Q: A lone phenylalanine sits on a loop in an otherwise largely helical site. The target is a VapC family toxin from a type II toxin-antitoxin system of the TACK group, and the binder is a nanobody.

The target sequence is: MALILDTRFLIAHTFPPSDEGRRSIANFLSRISKEKLIIPSIVITEFMRVAGTRLGAEQARIKLKLWTARGAGVLSVDEETAFPAGELALRHKDIPIADVIIGAVAKQHKAAIITDDPHFKILNLKTVWYKRPDPISDRIEI

The starting nanobody is: DVQLVESGGGLVQPGGSLRLSCAASESILLLEEMAWYRQGPGEQRELVAVIVLRTVAVYADSVKGRFTISRDNAKNMVYLLMSNLRPEDTAVYYCNRDVNGPWGQGTQVTVSS

This is the structural model for those sequences.
């Protein structure tokens, strides 16, 4: 099964909340080690803005390159995906456009998304996360 | 909880080589990233190299082709082999598992003629 790396996961991986969080992420990656990993190109742009603000552009780029070096694929959004993404955006005007685009890629590839962002469940997409929900910590936005 | 101790720095002439070592107080999972950072005088700390698994590594452009990161999980060690050193490589070098610290004392590398 293909798994999409959402920006929220890449950020949690780069900036783990604790030593326990770092270990939980590593164990999660071990459990999915045979799955195909996909990074939609818009996630690269979002990650560069968020992580680049804290680390600088070169370090943020290195972190992304490590994902592709370990086998993740990068997918661009072409016309075949863009029109369905636009239709999805029309039906979900309160969901950020980036999440709609990521969701359209997930639908096209029949992929689950590695994220704790509830927007993808609203889009009727399967999501997975590296830890069990915590009633308080899972509500803290990045 | 994991303590990381850097060693192997020193004074070296341009074009020289050094191997830095990072000793971890306990085992590091292969899926945990290990990295070398450096901080030059008056500069921000920057990522130099990162490794995951046994051999998957990425380097800063400034050191690509000259530096090699490696790990020996049986010994809880991470290494940075630095070749063809330049004055611009002068810095305190740190190893760490993430960008947030905590940071050790590091090991000083000075490249001067």
């Amino acid at each position: 099964m293909a798994l999409i790396l959402d920006t929220r996961f890449l950020i949690a991986h780069t900036f783990p909340p604790s030593d326990e969080g770092r270990r939980s992420i590593a164990n999660f990656l071990s459990r999915i080690s045979k799955e195909k990993l996909i990074i939609p190109s818009i996630v690269i742009t979002e990650f560069m803005r968020v992580a680049g603000t804290r680390l600088g552009a070169e370090q943020a780029r290195i972190k992304l390159k490590l994902w592709t070096a370990r086998g993740a694929g990068v997918l661009s959004v072409d016309e075949e995906t863009a029109f369905p993404a636009g239709e999805l955006a029309l039906r979900h005007k309160d969901i950020p456009i980036a999440d709609v685009i990521i969701g359209a890629v997930a639908k096209q590839h029949k992929a689950a998304i590695i994220t704790d962002d509830p927007h993808f469940k609203i889009l009727n997409l399967k999501t997975v996360w590296y830890k069990r929900p915590d009633p308080i910590s899972d509500r803290i936005e990045i | 909880d994991v303590q990381l101790v850097e060693s192997g720095g020193g004074l070296v002439q341009p074009g020289g080589s050094l191997r830095l070592s990072c000793a971890a107080s306990e085992s590091i999972l292969l899926l945990e990233e290990m990295a070398w950072y450096r901080q030059g005088p008056g500069e921000q700390r920057e990522l130099v190299a990162v490794i995951v698994l046994r051999t998957v590594a990425v380097y800063a452009d400034s050191v690509k082709g000259r530096f090699t990161i490696s790990r020996d999980n049986a010994k809880n060690m991470v290494y940075l082999l630095m070749s063809n050193l330049r004055p611009e490589d002068t810095a305190v070098y740190y190893c760490n598992r993430d960008v947030n610290g905590p940071w050790g004392q590091g090991t000083q590398v000075t490249v001067s003629s």

How do they meet?

A: All structures and outcomes here are computed, not measured. Numbering runs sequentially along each chain, without an antibody scheme. The binder's CDR3 lies against that phenylalanine, target Phe15, and the charged Asp19, Arg22 and Arg54. CDR2 covers the target helix from Ile62 to Arg70, while CDR1 reaches across to Ala26 and Ser30. Each round is compared with the baseline, the best design so far.

Q: What does Arg97→Asp do in CDR3?

A: Predicted affinity falls sharply. Binder Arg97 forms a salt bridge with target Asp19 and rests against Arg22, despite their shared charge. The variant has no reliable placement, so the cause is an inference: an acid here may repel Asp19.

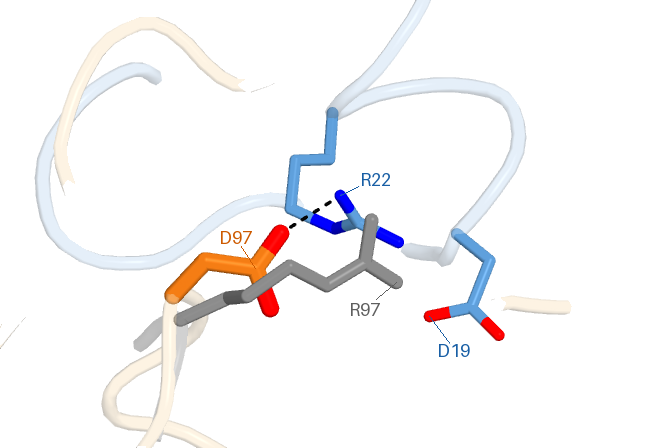
Arg97→Asp, with the old side chain in gray, the new one in orange, and target Asp19 and Arg22 in blue. In every panel, a dashed line is a polar contact in that particular model; a bond that most other predictions lack is treated as absent in the text.

Q: And Tyr59→Phe in CDR2?

A: It is predicted to be tolerated, with essentially no change, and the baseline stays. Either ring only grazes target Ile62, suggesting that the hydroxyl matters little. Elsewhere, binder Asn100 loses its hydrogen bond to target Arg54.

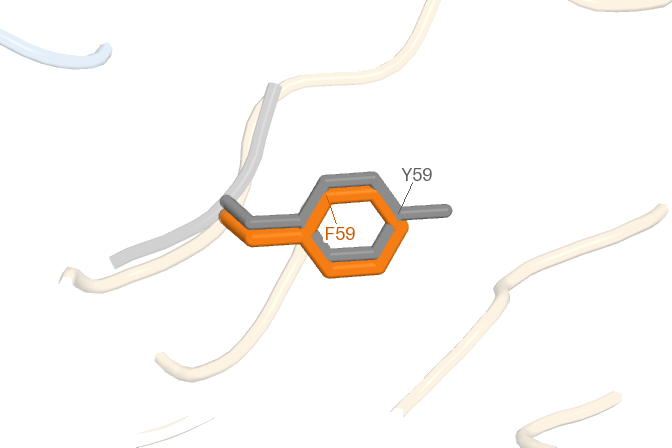
Tyr59→Phe, with no target residue near enough to draw.

Q: How does Asp98→Ile fare in CDR3?

A: The predicted effect is strongly negative. Binder Asp98 lies against target Arg22 and forms a salt bridge with it. Isoleucine cannot pair with that charge and contacts target Lys63 instead. Binder Asp61 also loses its backbone hydrogen bond to target Glu58, suggesting that the whole nanobody shifts.

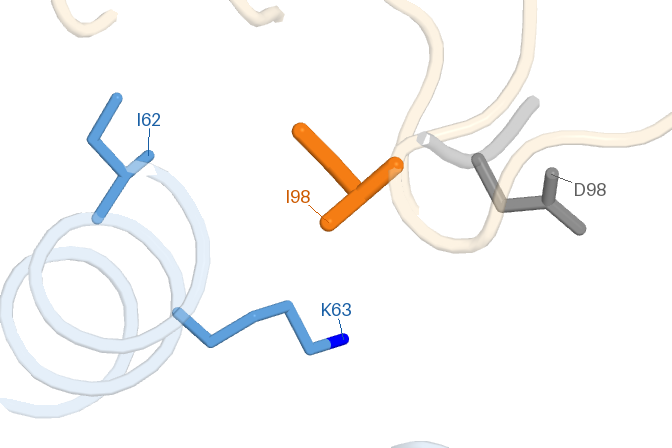
Asp98→Ile near target Ile62 and Lys63, with the old binder overlaid on the new pose.

Q: What about Asn100→Trp in the same loop?

A: Predicted affinity is lower. The asparagine's hydrogen bond to target Arg54 gives way to tryptophan packing against Phe15 and Arg54. The large ring apparently suits this spot less than a compact polar amide does.

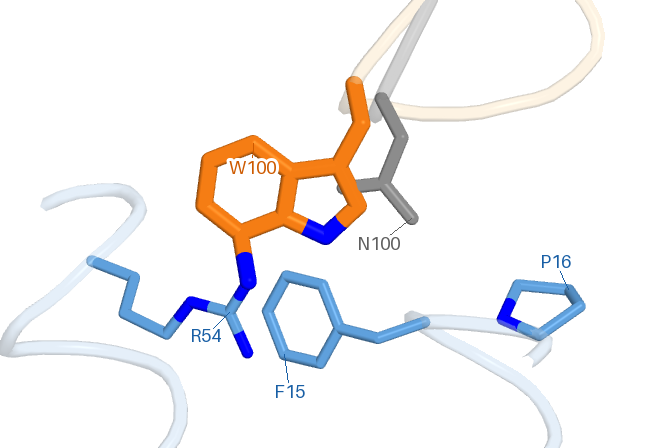
Asn100→Trp beside target Phe15, Pro16 and Arg54.

Q: In CDR1, what follows from Glu33→Gln?

A: It is predicted to be damaging. Binder Glu33 forms a salt bridge with target Lys63 and sits against His13 and Leu66. Glutamine, similar in size but neutral, only brushes them, so the charge probably holds the side chain in place. Binder Leu31 also leaves target Ala26, Leu29 and Ser30, with binder Glu32 partly taking over.

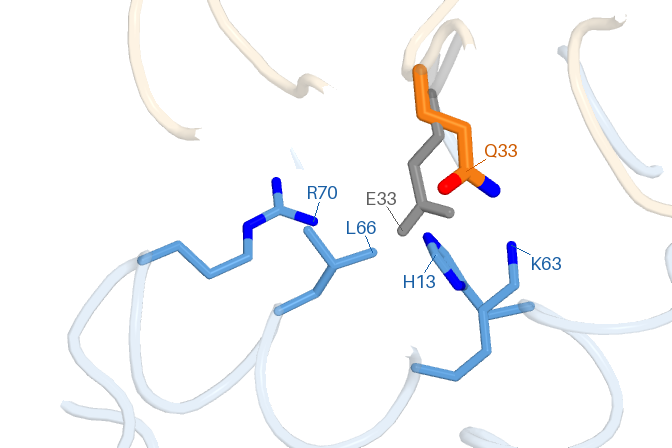
Glu33→Gln among target His13, Lys63, Leu66 and Arg70.

Q: What does Val56→Glu do in CDR2?

A: Predicted affinity falls. Valine touches target Ala69 and Arg70, whereas glutamate keeps only Ala69. It is binder Glu32 that pairs with Arg70, as binder Leu31 loses some packing. Position 56 seems to prefer nonpolar contact, even beside an arginine.

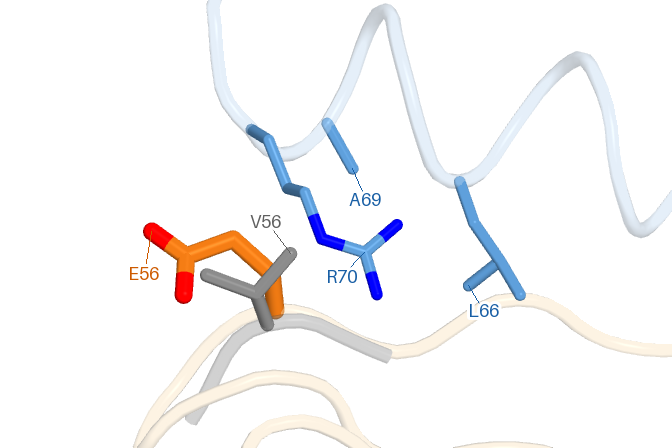
Val56→Glu near target Leu66, Ala69 and Arg70.

Q: Back in CDR1, what about Glu33→Asp?

A: Predicted affinity is far lower, and no dependable pose emerges. Aspartate keeps the charge but is a carbon shorter, so it may be unable to reach target Lys63 while lying against His13 and Leu66. Alongside the glutamine round, this suggests that both length and charge matter.

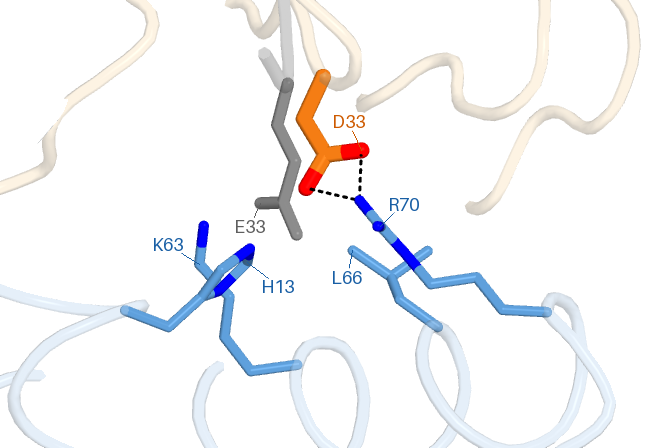
Glu33→Asp with target His13, Lys63, Leu66 and Arg70.

Q: And Val99→Lys in CDR3?

A: This substitution is predicted to be severely damaging. Binder Val99 nestles against target Phe15 and Leu55, while the variant's placement is uncertain. A long, charged side chain plausibly fits badly on a hydrophobic patch bordered by positive residues.

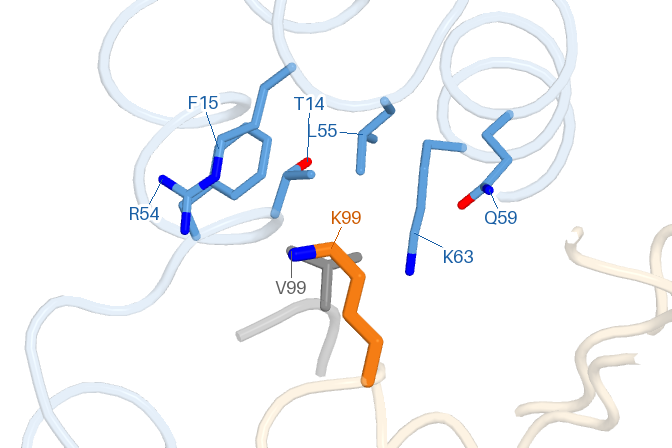
Val99→Lys amid target residues including Phe15, Arg54, Leu55 and Lys63.

Q: How does Ala57→Pro turn out in CDR2?

A: Predicted affinity falls steeply. Alanine only skims target Leu66, and proline makes no lasting contact, which hardly explains so large a drop. Proline's rigid backbone may reshape the loop: binder Thr55 now meets target Ala69, and binder Leu31 loses its packing.

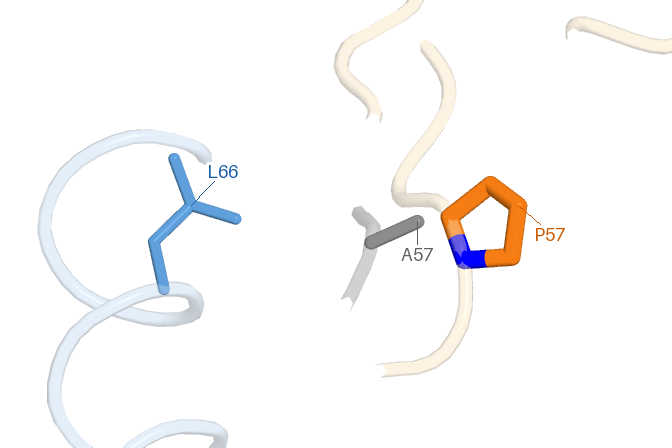
Ala57→Pro beside target Leu66.

Q: Next door, what does Val58→Phe do?

A: The predicted effect is negative. Both side chains lie against target Ile62, Lys65 and Leu66, so the ring finds no new partner. Its bulk may nudge the nanobody aside, since binder Leu31 trades target Ala26 and Ser30 for a backbone hydrogen bond to Arg70.

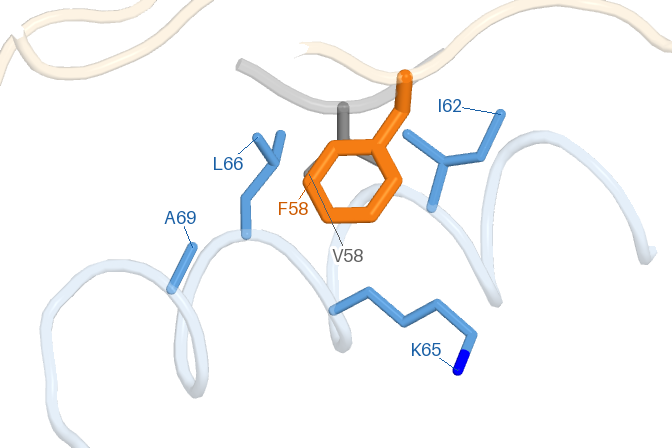
Val58→Phe with target Ile62, Lys65, Leu66 and Ala69.

Q: What happens with Asn100→Val in CDR3?

A: Predicted affinity is much lower. Valine's side chain cannot hydrogen-bond to target Arg54 and scarcely reaches Phe15, and binder Leu31 again loses its packing. Tryptophan's fuller contact may explain its milder penalty. The missing bond is probably not the whole story, as it also disappears with Tyr59→Phe.

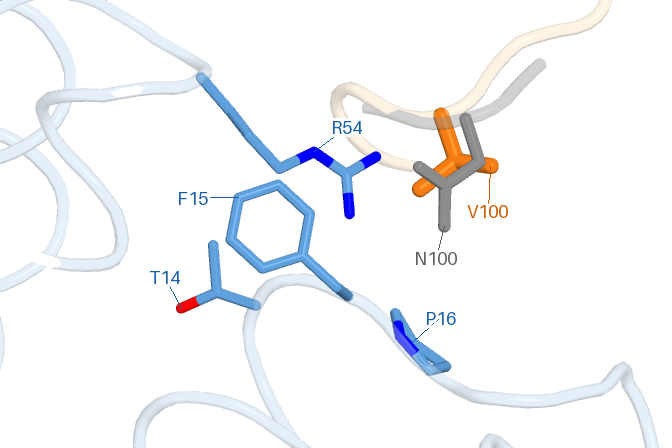
Asn100→Val near target Thr14, Phe15, Pro16 and Arg54.

Q: And Arg97→Glu in that loop?

A: The predicted effect is heavily negative. As with aspartate, the variant cannot be placed with confidence. Acids of either length fare badly, which suggests that pairing with target Asp19 outweighs any repulsion from nearby Arg22 and Arg23.

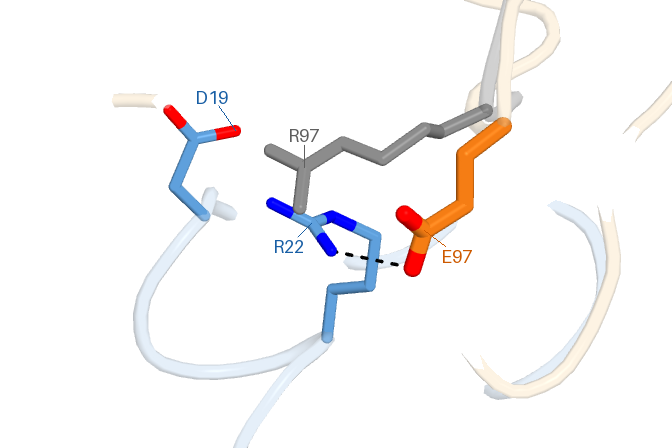
Arg97→Glu beside target Asp19 and Arg22.

Q: What does Gly101→Ser do in CDR3?

A: Predicted affinity rises, and this design becomes the baseline. Glycine has no stable target contact, whereas serine hydrogen-bonds to target Arg22. Binder Asp98 now touches target Pro16, and binder Asn100 gains packing against Phe15 and a hydrogen bond to the Pro16 backbone. Serine is less flexible than glycine, so it may also steady the loop.

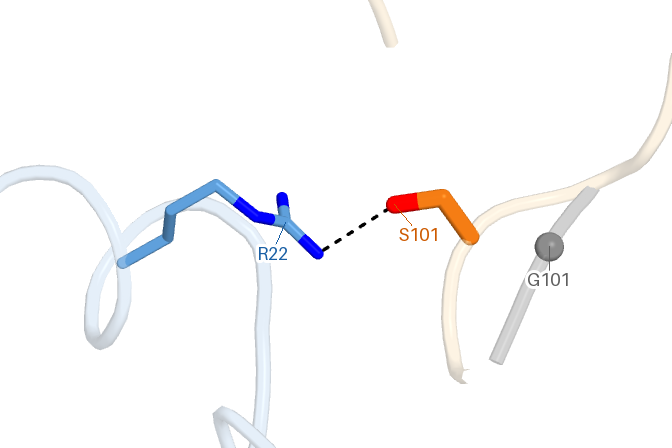
Gly101→Ser beside target Arg22.

Q: With Ser101 carried forward, how does Leu29→Ser fare in the binder's CDR1?

A: It is predicted to be advantageous and joins the baseline. The leucine only brushes target Ala26 and Asn27, and serine has no persistent contact, though binder Glu32 now settles against Ala26. Removing an underused hydrophobic side chain may help, but the contacts explain little.

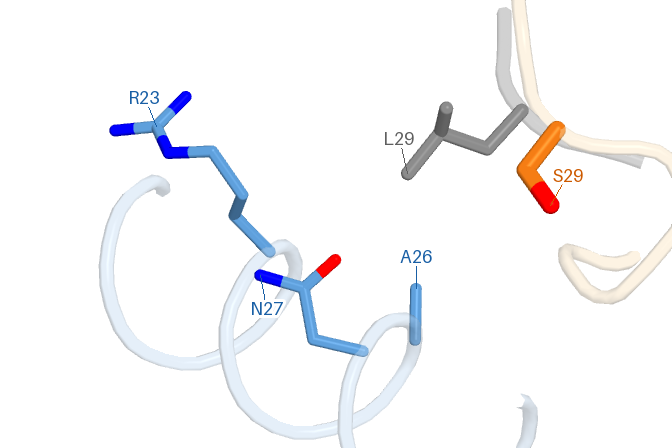
Binder Leu29→Ser near target Arg23, Ala26 and Asn27.

Q: On that baseline, what about Asp98→Tyr in CDR3?

A: Predicted affinity falls a long way. Aspartate pairs with target Arg22 and touches Pro16, while tyrosine finds no steady partner. Binder Ser101 loses its bond to Arg22 and binder Asn100 its packing against Phe15, so the small acid appears to organize the loop. A new salt bridge from binder Glu32 to Arg22 does not compensate.

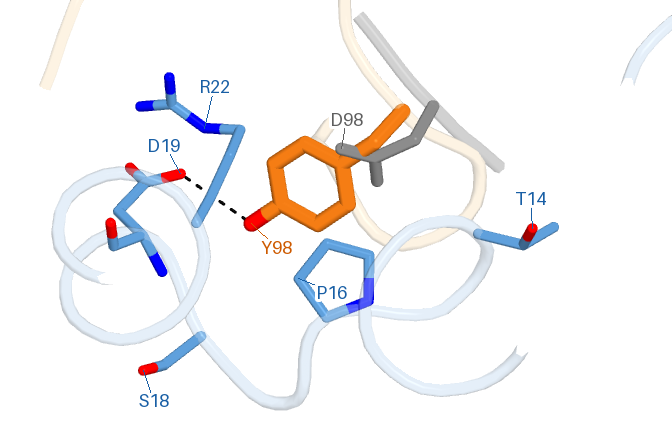
Asp98→Tyr among target residues including Pro16, Asp19 and Arg22.

Q: What does Leu31→Tyr do in CDR1?

A: It is predicted to be highly damaging. Leucine rests on target Ser30, but tyrosine holds no target contact. Binder Glu32 changes partners, and binder Glu33 loses its packing against target His13 and Leu66. The larger ring may displace this stretch of the loop.

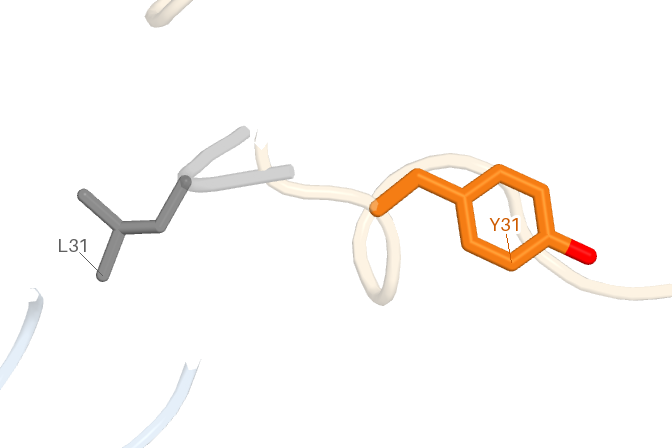
Leu31→Tyr, with the old binder overlaid on the new pose and no target residue near enough to draw.

Q: Which design is best overall?

A: The one carrying Leu29→Ser + Gly101→Ser. Its predicted affinity is far higher than the starting nanobody's, and its interface is modelled with confidence.

Its sequence is: DVQLVESGGGLVQPGGSLRLSCAASESISLLEEMAWYRQGPGEQRELVAVIVLRTVAVYADSVKGRFTISRDNAKNMVYLLMSNLRPEDTAVYYCNRDVNSPWGQGTQVTVSS

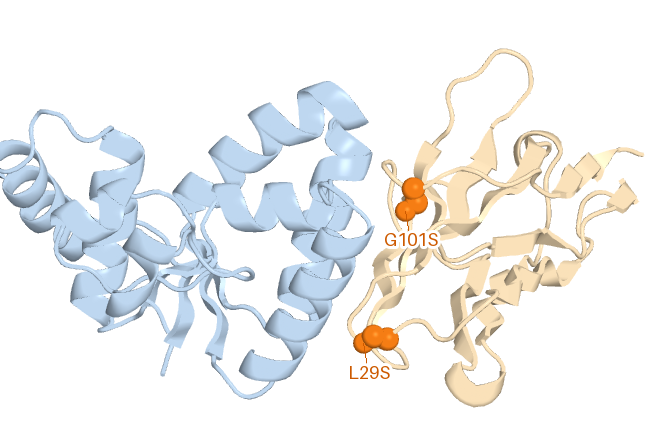
The final complex, with the target in pale blue, the binder in pale orange, and binder Ser29 and Ser101 as orange spheres.

Q: What does this target want from a binder?

A: The predictions favor precisely placed charges: binder Arg97 against target Asp19, Asp98 against Arg22, and Glu33, with its full reach, against Lys63. Compact polar side chains complete CDR3, with binder Asn100 bonding to target Arg54 and the Pro16 backbone, and binder Ser101 to Arg22. Serine is also preferred to leucine at peripheral binder position 29.

For packing, they favor modest aliphatic side chains: binder Val99 on target Phe15 and Leu55, binder Val56 and Val58 along the helix around target Leu66, and binder Leu31 on target Ser30. Binder Leu47, Val50 and Val52 also line the interface but are untested.

They argue against reversing or removing the paired charges, shortening Glu33, or making position 100 hydrophobic. They also disfavor glutamate at binder position 56, lysine at 99, aromatic bulk at 31 or 58, and proline at 57.